# Shaping a minibinder against a PemK/MazF family toxin

Target, a type II toxin-antitoxin system PemK/MazF family toxin from Bacteroidota: MASTIYKKWDIVLVDLNPTKGSEISKVRPCLVVSPNSVNTYMNTIVVVPFTSKPKGFPFRISTKHKGIAGELCFDHIKSIDKSRIVKTDGAIEKPLRTTINNLLFEFFNE

Starting binder, 76 residues: GDDMGDADADADLRALFKRLMRRVRELGDNSDFSFEELYQNLLAYLLFYLANQGFSPKRFERLAKRFRKIYERMMS

Backbone model:
Amino acid sequence: MASTIYKKWDIVLVDLNPTKGSEISKVRPCLVVSPNSVNTYMNTIVVVPFTSKPKGFPFRISTKHKGIAGELCFDHIKSIDKSRIVKTDGAIEKPLRTTINNLLFEFFNE
Amino acid sequence: GDDMGDADADADLRALFKRLMRRVRELGDNSDFSFEELYQNLLAYLLFYLANQGFSPKRFERLAKRFRKIYERMMS
């Protein structure tokens, strides 16, 4: 029952494939980066998707999730409706949180 | 009554939209984004901006509806 509350730093599996004419369901791990004041009161939260296929973009943070290497793609930060969340799947490790916050801060101070 | 303050808020919101859109285009490669993906990306920046300004869920819901209309008009 408590597992339906989504918090900053949670990793959630998100259905990102509403494309008309496409029948392929895409469920991707995403990091919740919105503050808990948003997460508590809104149907919309902000997430950063993971990818296992690096494209060399410089604002990406390498990490592991459940032993699988990947990248957080901050250029693809997006707002999603909570109804797209399939499940919670752990949380980002604490040592990365400061690095992630610093990168987010840079996006708003230029 | 009529809310004449909303006209001033709309002008401020249009200015914010232009600043955020410029920021989004400067910071990432969004050339392949669909209309909805670009809006979702832009809305993420709006949420972070408002969170730094003292967040109100009620105000955000009203602004998000206006923000969508502005996005549709500017991107047409």
């Amino acid at each position: 029952m408590a597992s339906t509350i989504y918090k900053k730093w949670d990793i959630v599996l998100v259905d990102l494939n509403p494309t008309k004419g496409s029948e392929i369901s895409k469920v991707r791990p995403c990091l919740v980066v919105s503050p808990n004041s948003v997460n508590t009161y809104m149907n919309t939260i902000v997430v950063v998707p993971f990818t296992s296929k690096p494209k060399g973009f410089p604002f990406r943070i390498s990490t592991k999730h459940k032993g699988i290497a990947g990248e957080l793609c901050f250029d693809h930060i997006k707002s999603i409706d909570k109804s797209r969340i399939v499940k919670t799947d752990g949380a980002i490790e604490k040592p990365l949180r400061t690095t992630i916050n610093n990168l987010l801060f840079e996006f708003f101070n230029e | 009554g009529d809310d004449m303050g909303d006209a001033d808020a709309d002008a401020d919101l249009r200015a914010l939209f232009k600043r955020l859109m410029r920021r989004v285009r400067e910071l990432g490669d969004n050339s392949d984004f669909s209309f909805e993906e670009l809006y979702q990306n832009l809305l993420a920046y709006l949420l972070f901006y408002l969170a730094n300004q003292g967040f109100s869920p009620k105000r955000f819901e009203r602004l998000a509806k206006r923000f969508r209309k502005i996005y549709e008009r500017m991107m047409s």

The site is a hydrophobic patch formed by target V33, V46, I77, L104, F107 and F108, bordered by the target's D75–S79 segment and a short helix around V38. Binder helix 2 lies across the patch, helix 1 meets the target's C-terminal end, and helix 3 reaches target M42. Every structure and outcome here is computed; none of these binders has been made or assayed.

## Helix 2 and the central patch

In round 1, Q40W is applied to the starting binder, our first template, and contact with the target should weaken sharply. Binder Q40 makes a main-chain hydrogen bond with target S79, whereas the variant cannot be placed reliably. Tryptophan has the same backbone atoms, so the likely trouble is fitting its ring beside the target strand.

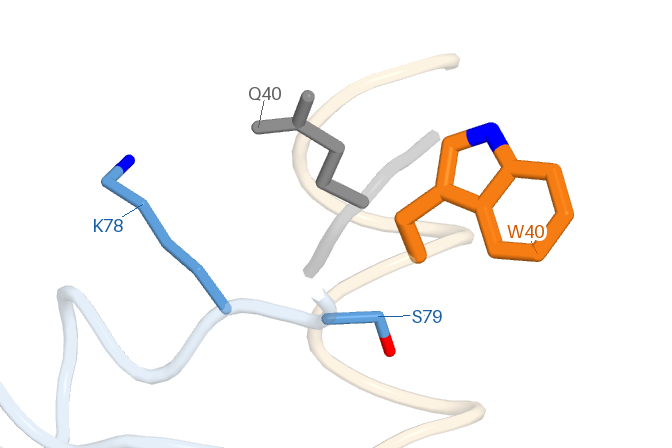
Q40W beside target K78 and S79, with the old side chain gray, the new one orange and target residues blue. Throughout, dashed lines are the polar contacts of just the one model drawn; the text counts only contacts that most of the models share.

In round 2, the Y45W/N52R variant is predicted to form a much tighter complex than the template. Binder W45 keeps the tyrosine's contacts with target I77, F107 and F108 and adds L104, while R52 reaches target F105 where asparagine had no stable partner. Binder R23 also gains a hydrogen bond to the target E106 backbone. Both larger side chains plausibly cover the patch better, though their contributions cannot be separated. This variant becomes the template.

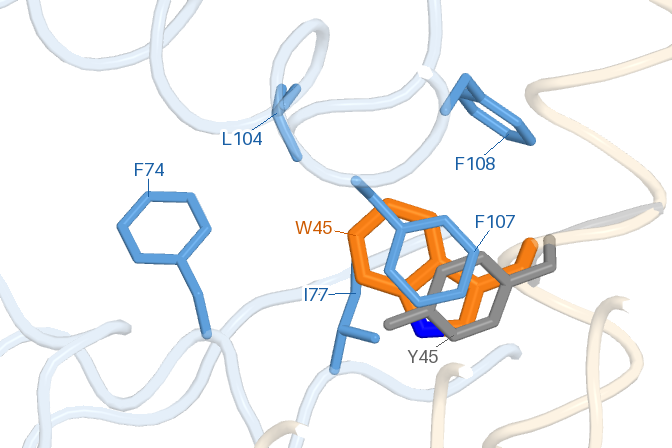
Y45W among target F74, I77, L104, F107 and F108.

## Helices 1 and 2 near the target's C-terminus

Carrying L20P, the binder of round 3 is expected to bind far worse than the template. Binder L20 rests against target F107. Proline gives up that contact, and binder R23 and V24 lose interactions with the same residue. Proline lacks the amide hydrogen a helix needs, so distortion of helix 1 is a reasonable reading.

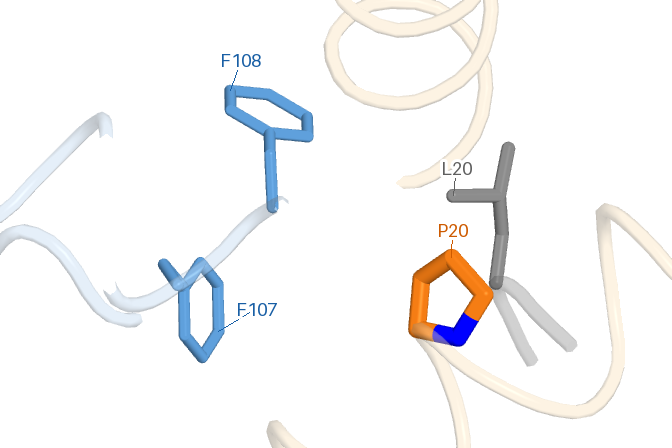
L20P next to target F107 and F108.

A quick look at A44W/W45Y, round 4, suggests a heavy loss of predicted binding. In the template, binder A44 sits against target V46, I77 and K78; the variant has no dependable placement. There is probably no room for an indole where a methyl group fits, but the pair also undoes Y45W, so either substitution may contribute.

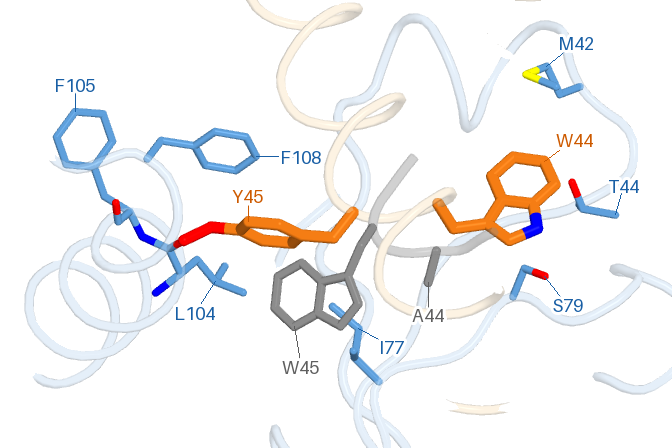
A44W/W45Y with target M42, T44, I77, S79, L104, F105 and F108.

Taken on its own in round 5, R23M appears to disfavor binding strongly in the model. Binder R23 hydrogen-bonds to the backbone of target E106 and F107 and lies against F107 and E110. Methionine retains only the packing with target F107, which binder L20 and V24 now lose. Arginine suits the exposed carbonyls at a helix end, and methionine has no side-chain donor to offer them.

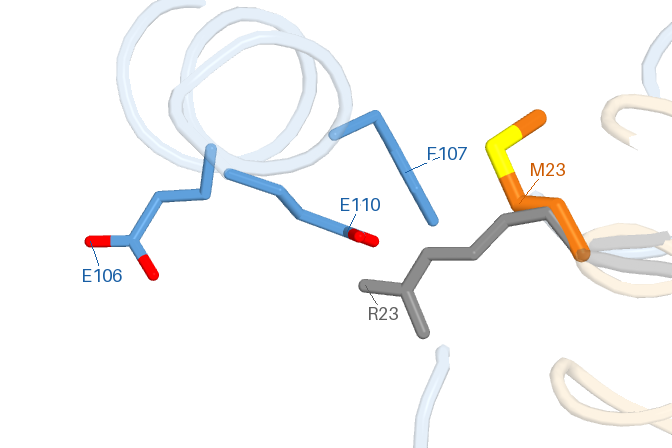
R23M facing target E106, F107 and E110.

## The binder's loop and the flanks of the site

Predicted affinity for the F33L variant drops steeply in round 6. Binder F33, in the loop between helices 1 and 2, leans on target H76, and with leucine no convincing complex emerges. A flat aromatic face may be needed to meet the histidine or to organize the loop.

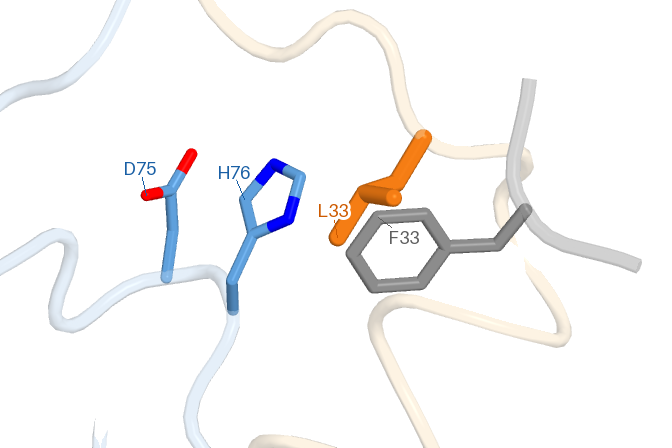
F33L near target D75 and H76.

When R23E is applied in round 7, contact with the target should weaken greatly. The variant's position is too uncertain to read contacts from. Glutamate cannot donate arginine's hydrogen bonds, and it would bring negative charge toward target E106 and E110, so repulsion probably adds to the loss.

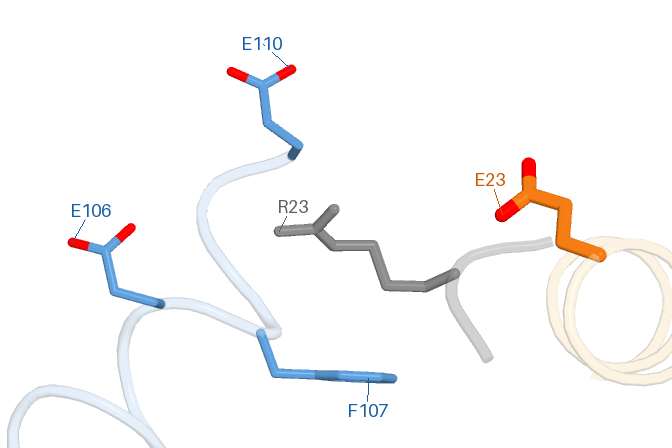
R23E, overlaid on the template's pose, with target E106, F107 and E110.

In round 8, the modelled complex with G28K/P57M is far less tight than the template's. Binder G28 only grazes target D75, while P57 in helix 3 contacts target M42, and the variant has no trustworthy binding mode. Glycine and proline both shape the backbone, so the fold may suffer, but the contacts do not settle the cause.

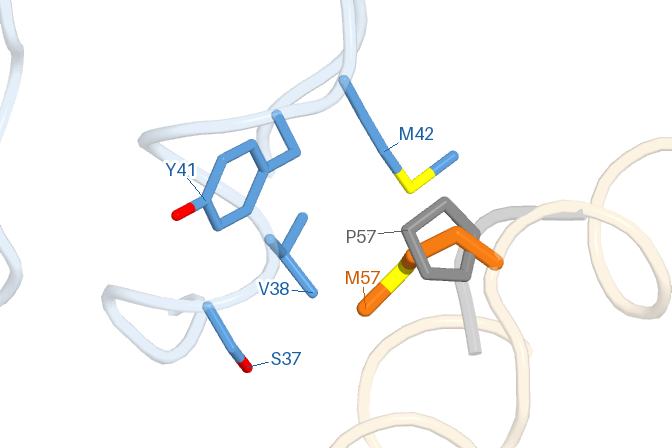
P57M beside target S37, V38, Y41 and M42.

Carrying D29A/E37F in round 9, the binder is predicted to bind much worse. Binder D29 brushes target F57, D75 and H76, and binder E37 brushes target K78. Such light contacts do not explain why the variant no longer docks convincingly. Lost attraction to target K78 or an altered binder loop are possibilities.

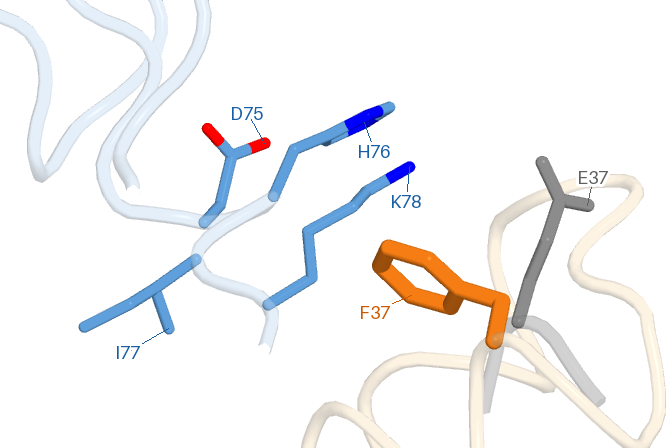
E37F alongside target D75, H76, I77 and K78.

At a glance, L27I/F33L in round 10 seems to hurt computed binding badly. In the template, binder L27 touches target F59 and F107, and binder F33 touches target H76; the variant's arrangement is unresolved. F33L was already very costly alone, so this says little about isoleucine at position 27.

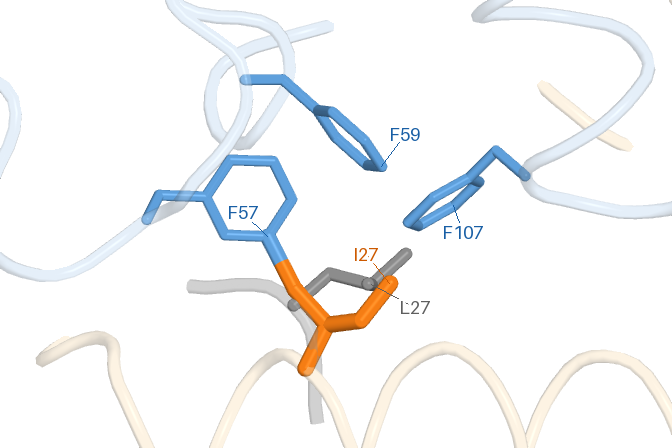
L27I with target F57, F59 and F107.

## The hydrophobic face of helix 2

Taken as a pair in round 11, W45I/F48W appears strongly unfavorable for predicted binding. Binder W45 and F48 share target I77, L104 and F108, with F48 also reaching target V33 and V46. The variant finds no clear seat. Shrinking one side chain while enlarging its neighbor presumably spoils the match to the patch.

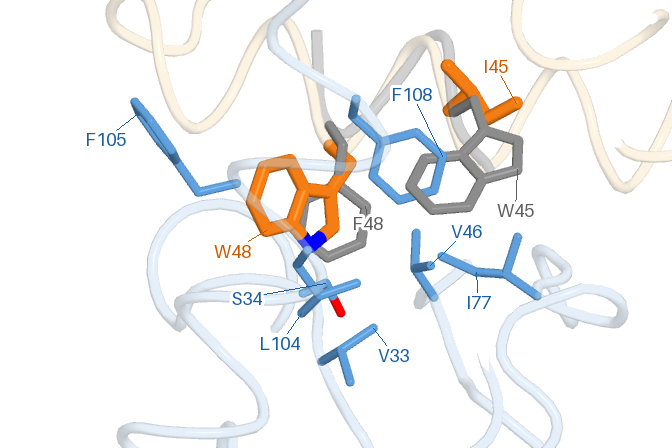
W45I/F48W amid target V33, S34, V46, I77, L104, F105 and F108.

Predicted affinity for R19Y/W45V falls a long way in round 12, again without a reliable complex. Binder R19 has no persistent target contact in the template, whereas W45 spans target I77, L104, F107 and F108. Valine is probably too short to cover that surface, although an effect of R19Y cannot be excluded.

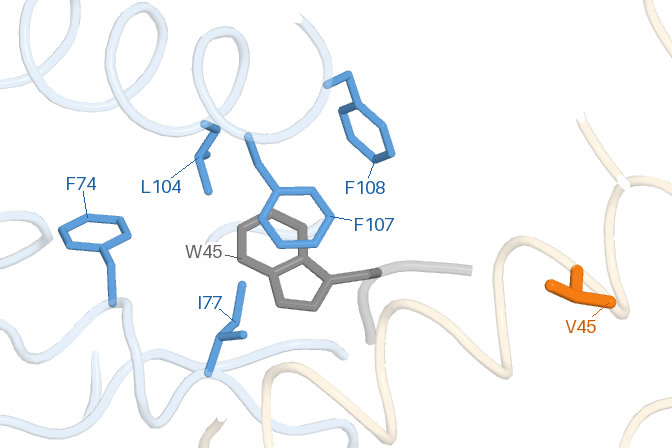
W45V, superposed on the template's pose, with target F74, I77, L104, F107 and F108.

When F48L is applied in round 13, contact with the target should strengthen. Leucine keeps target V46 and F108 but lets go of V33, I77 and L104. Elsewhere, binder Q40 gains a hydrogen bond to target S79, and binder E61 leaves target M42. The lost packing hardly explains a gain; perhaps the smaller side chain lets helix 2 settle more comfortably. F48L joins the template.

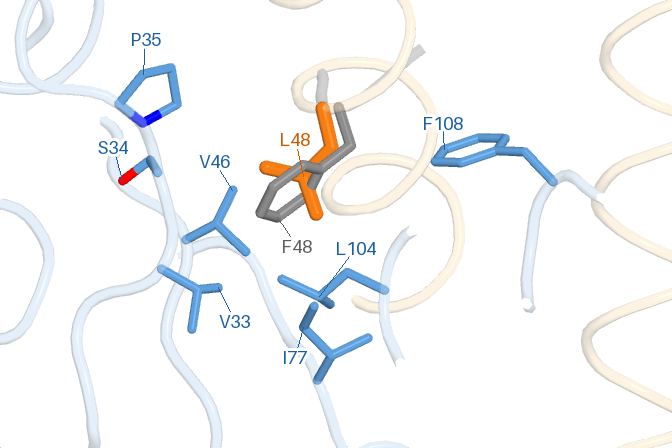
F48L among target V33, S34, P35, V46, I77, L104 and F108.

## Around target F107 and F108

In round 14, the complex with L27I/R62K is computed to be about as tight as the template's. Binder I27 meets target F59, D75 and F107 just as leucine does, and neither side chain at binder position 62 engages the target consistently. These conservative substitutions are not carried forward.

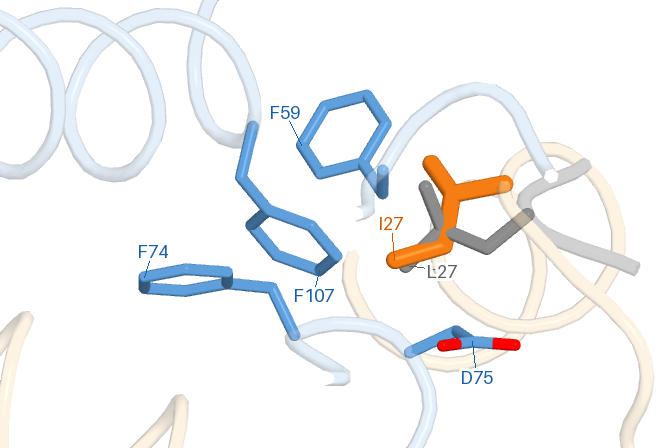
L27I against target F59, F74, D75 and F107.

Carrying R23F, the binder of round 15 is expected to bind worse than the template. The ring still contacts target F107, but the hydrogen bonds to the target E106 and F107 backbone disappear, and binder V24 loses its hold on F107. With methionine and glutamate also unfavorable, arginine's hydrogen bonding looks like the missing ingredient.

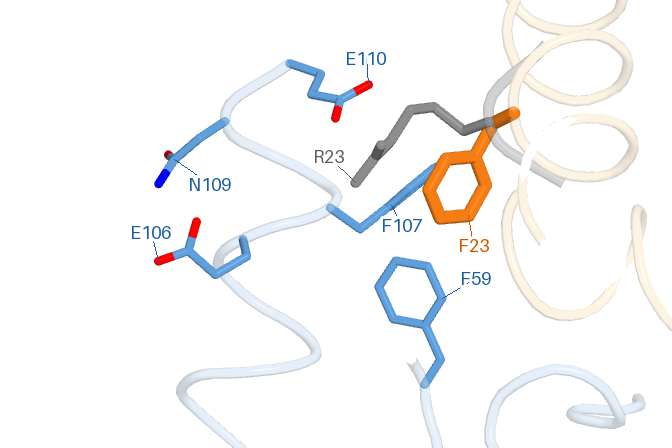
R23F near target F59, E106, F107, N109 and E110.

A quick pass on V24L/R52L in round 16 suggests that it hurts predicted binding. Despite its greater size, binder L24 only skims target F107, which valine packed against. Binder L52 keeps target F108 but loses arginine's contact with F105. Poorer shape at the first position or shorter reach at the second could be responsible.

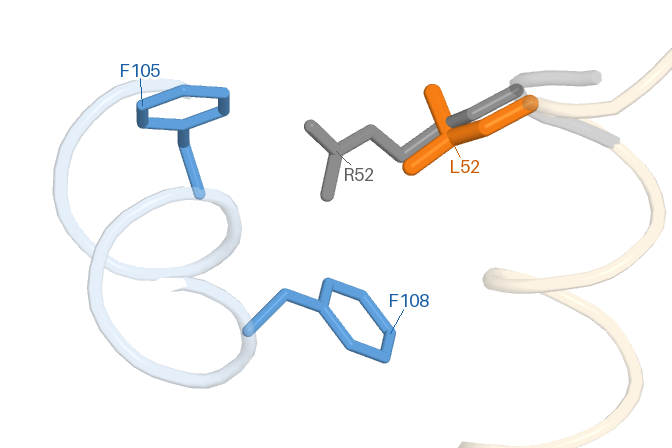
R52L beside target F105 and F108.

Taken together in round 17, L20V/Y49E appears to disfavor modelled binding. Binder V20 still contacts target F107, but E49 scarcely reaches target F108, where tyrosine packed. Binder R52 also loses target F108, and new hydrogen bonds to the target F59 and E110 backbone evidently do not compensate. A carboxylate beside this aromatic surface is a plausible cause, though it is not tested alone.

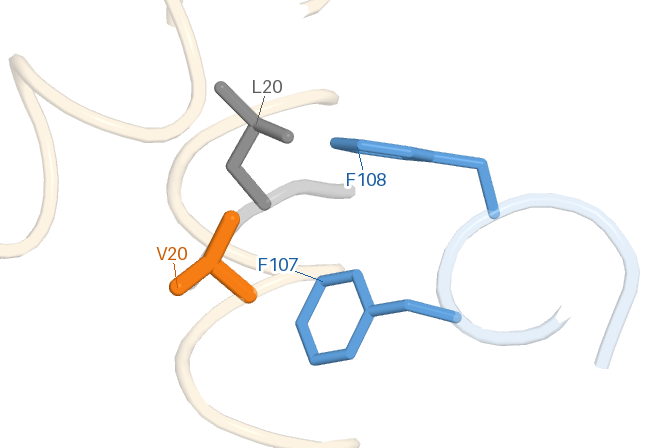
L20V next to target F107 and F108.

Predicted affinity for A44M/Y49W goes down sharply in round 18. Binder W49 keeps target F108 and adds packing and a hydrogen bond with F105. However, binder M44 retains only target V46, losing alanine's contacts with I77, K78 and S79. The binder shifts, and its L20 and V24 come away from target F107. As in round 4, bulk at position 44 may prop helix 2 off the surface, but neither round isolates it.

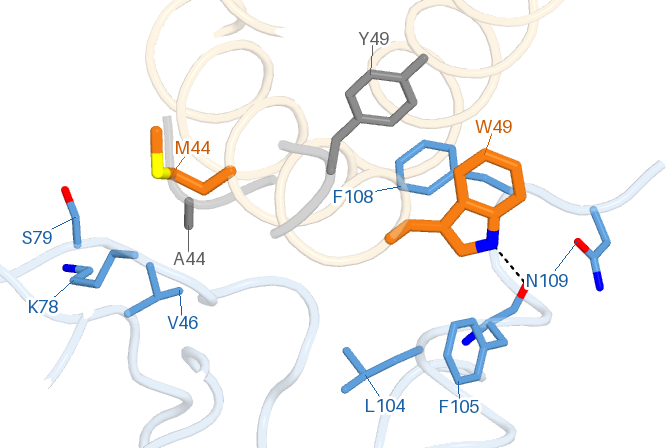
A44M/Y49W with target V46, K78, S79, L104, F105, F108 and N109.

## Helices 1 and 3 at the rim

When L27I/F60Q is applied in round 19, contact with the target should strengthen. Binder I27 keeps target F59, D75 and F107, while Q60 trades phenylalanine's packing against target M42 for a glancing touch on V38 and M42. Binder L47 moves from target V38 to M42, and binder L48 and P57 gain target V33 and S37, respectively, although some contact with target S79 is lost. The neutral result of round 14 hints that F60Q drives this repacking, without proving it. Both substitutions are kept.

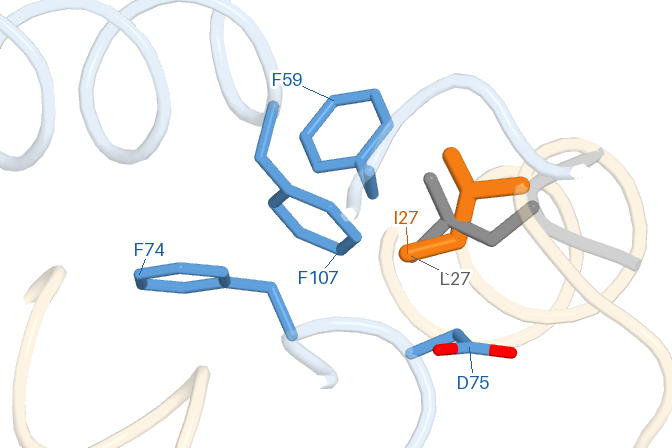
L27I surrounded by target F59, F74, D75 and F107.

## What the target asks of a binder

The best design carries L27I/Y45W/F48L/N52R/F60Q. It ranks far above the start in predicted binding, and its interface is modelled with confidence.

Final sequence: GDDMGDADADADLRALFKRLMRRVREIGDNSDFSFEELYQNLLAWLLLYLARQGFSPKRQERLAKRFRKIYERMMS

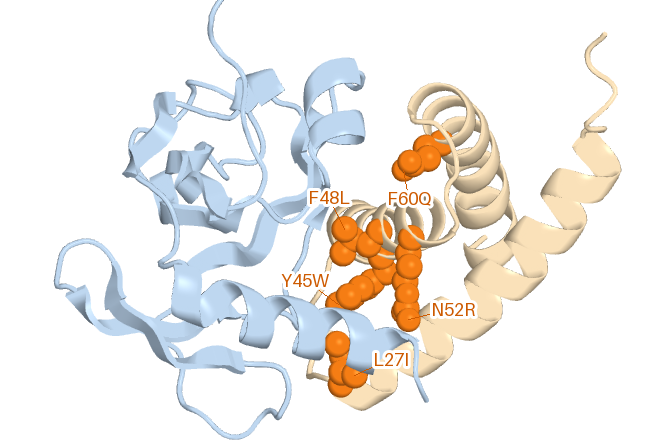
The final complex, with the target pale blue, the binder pale orange and side chains that differ from the start as orange spheres.

The predictions favor a binder helix 2 whose side chains are sized to the hydrophobic patch: alanine at 44, tryptophan at 45 and leucine at 48, with Y49 and R52 covering target F108 and F105. Binder Q40 and N41 tie this helix to the backbone of the target's D75–S79 segment.

On helix 1, they favor arginine at 23 to hydrogen-bond with the end of the target's C-terminal helix, and aliphatic residues at 20, 24 and 27 around target F107. Leucine and isoleucine both seem acceptable at 27. The binder loop does best keeping F33 against target H76, whereas binder position 60 need not be aromatic.

The predictions argue most directly against proline at binder position 20, tryptophan at 40, leucine at 33 and replacing R23. With less certainty, because the substitutions come in pairs, they also discourage bulk at 44, small branched residues at 45, negative charge at 49 and disturbing binder G28, D29, E37 or P57.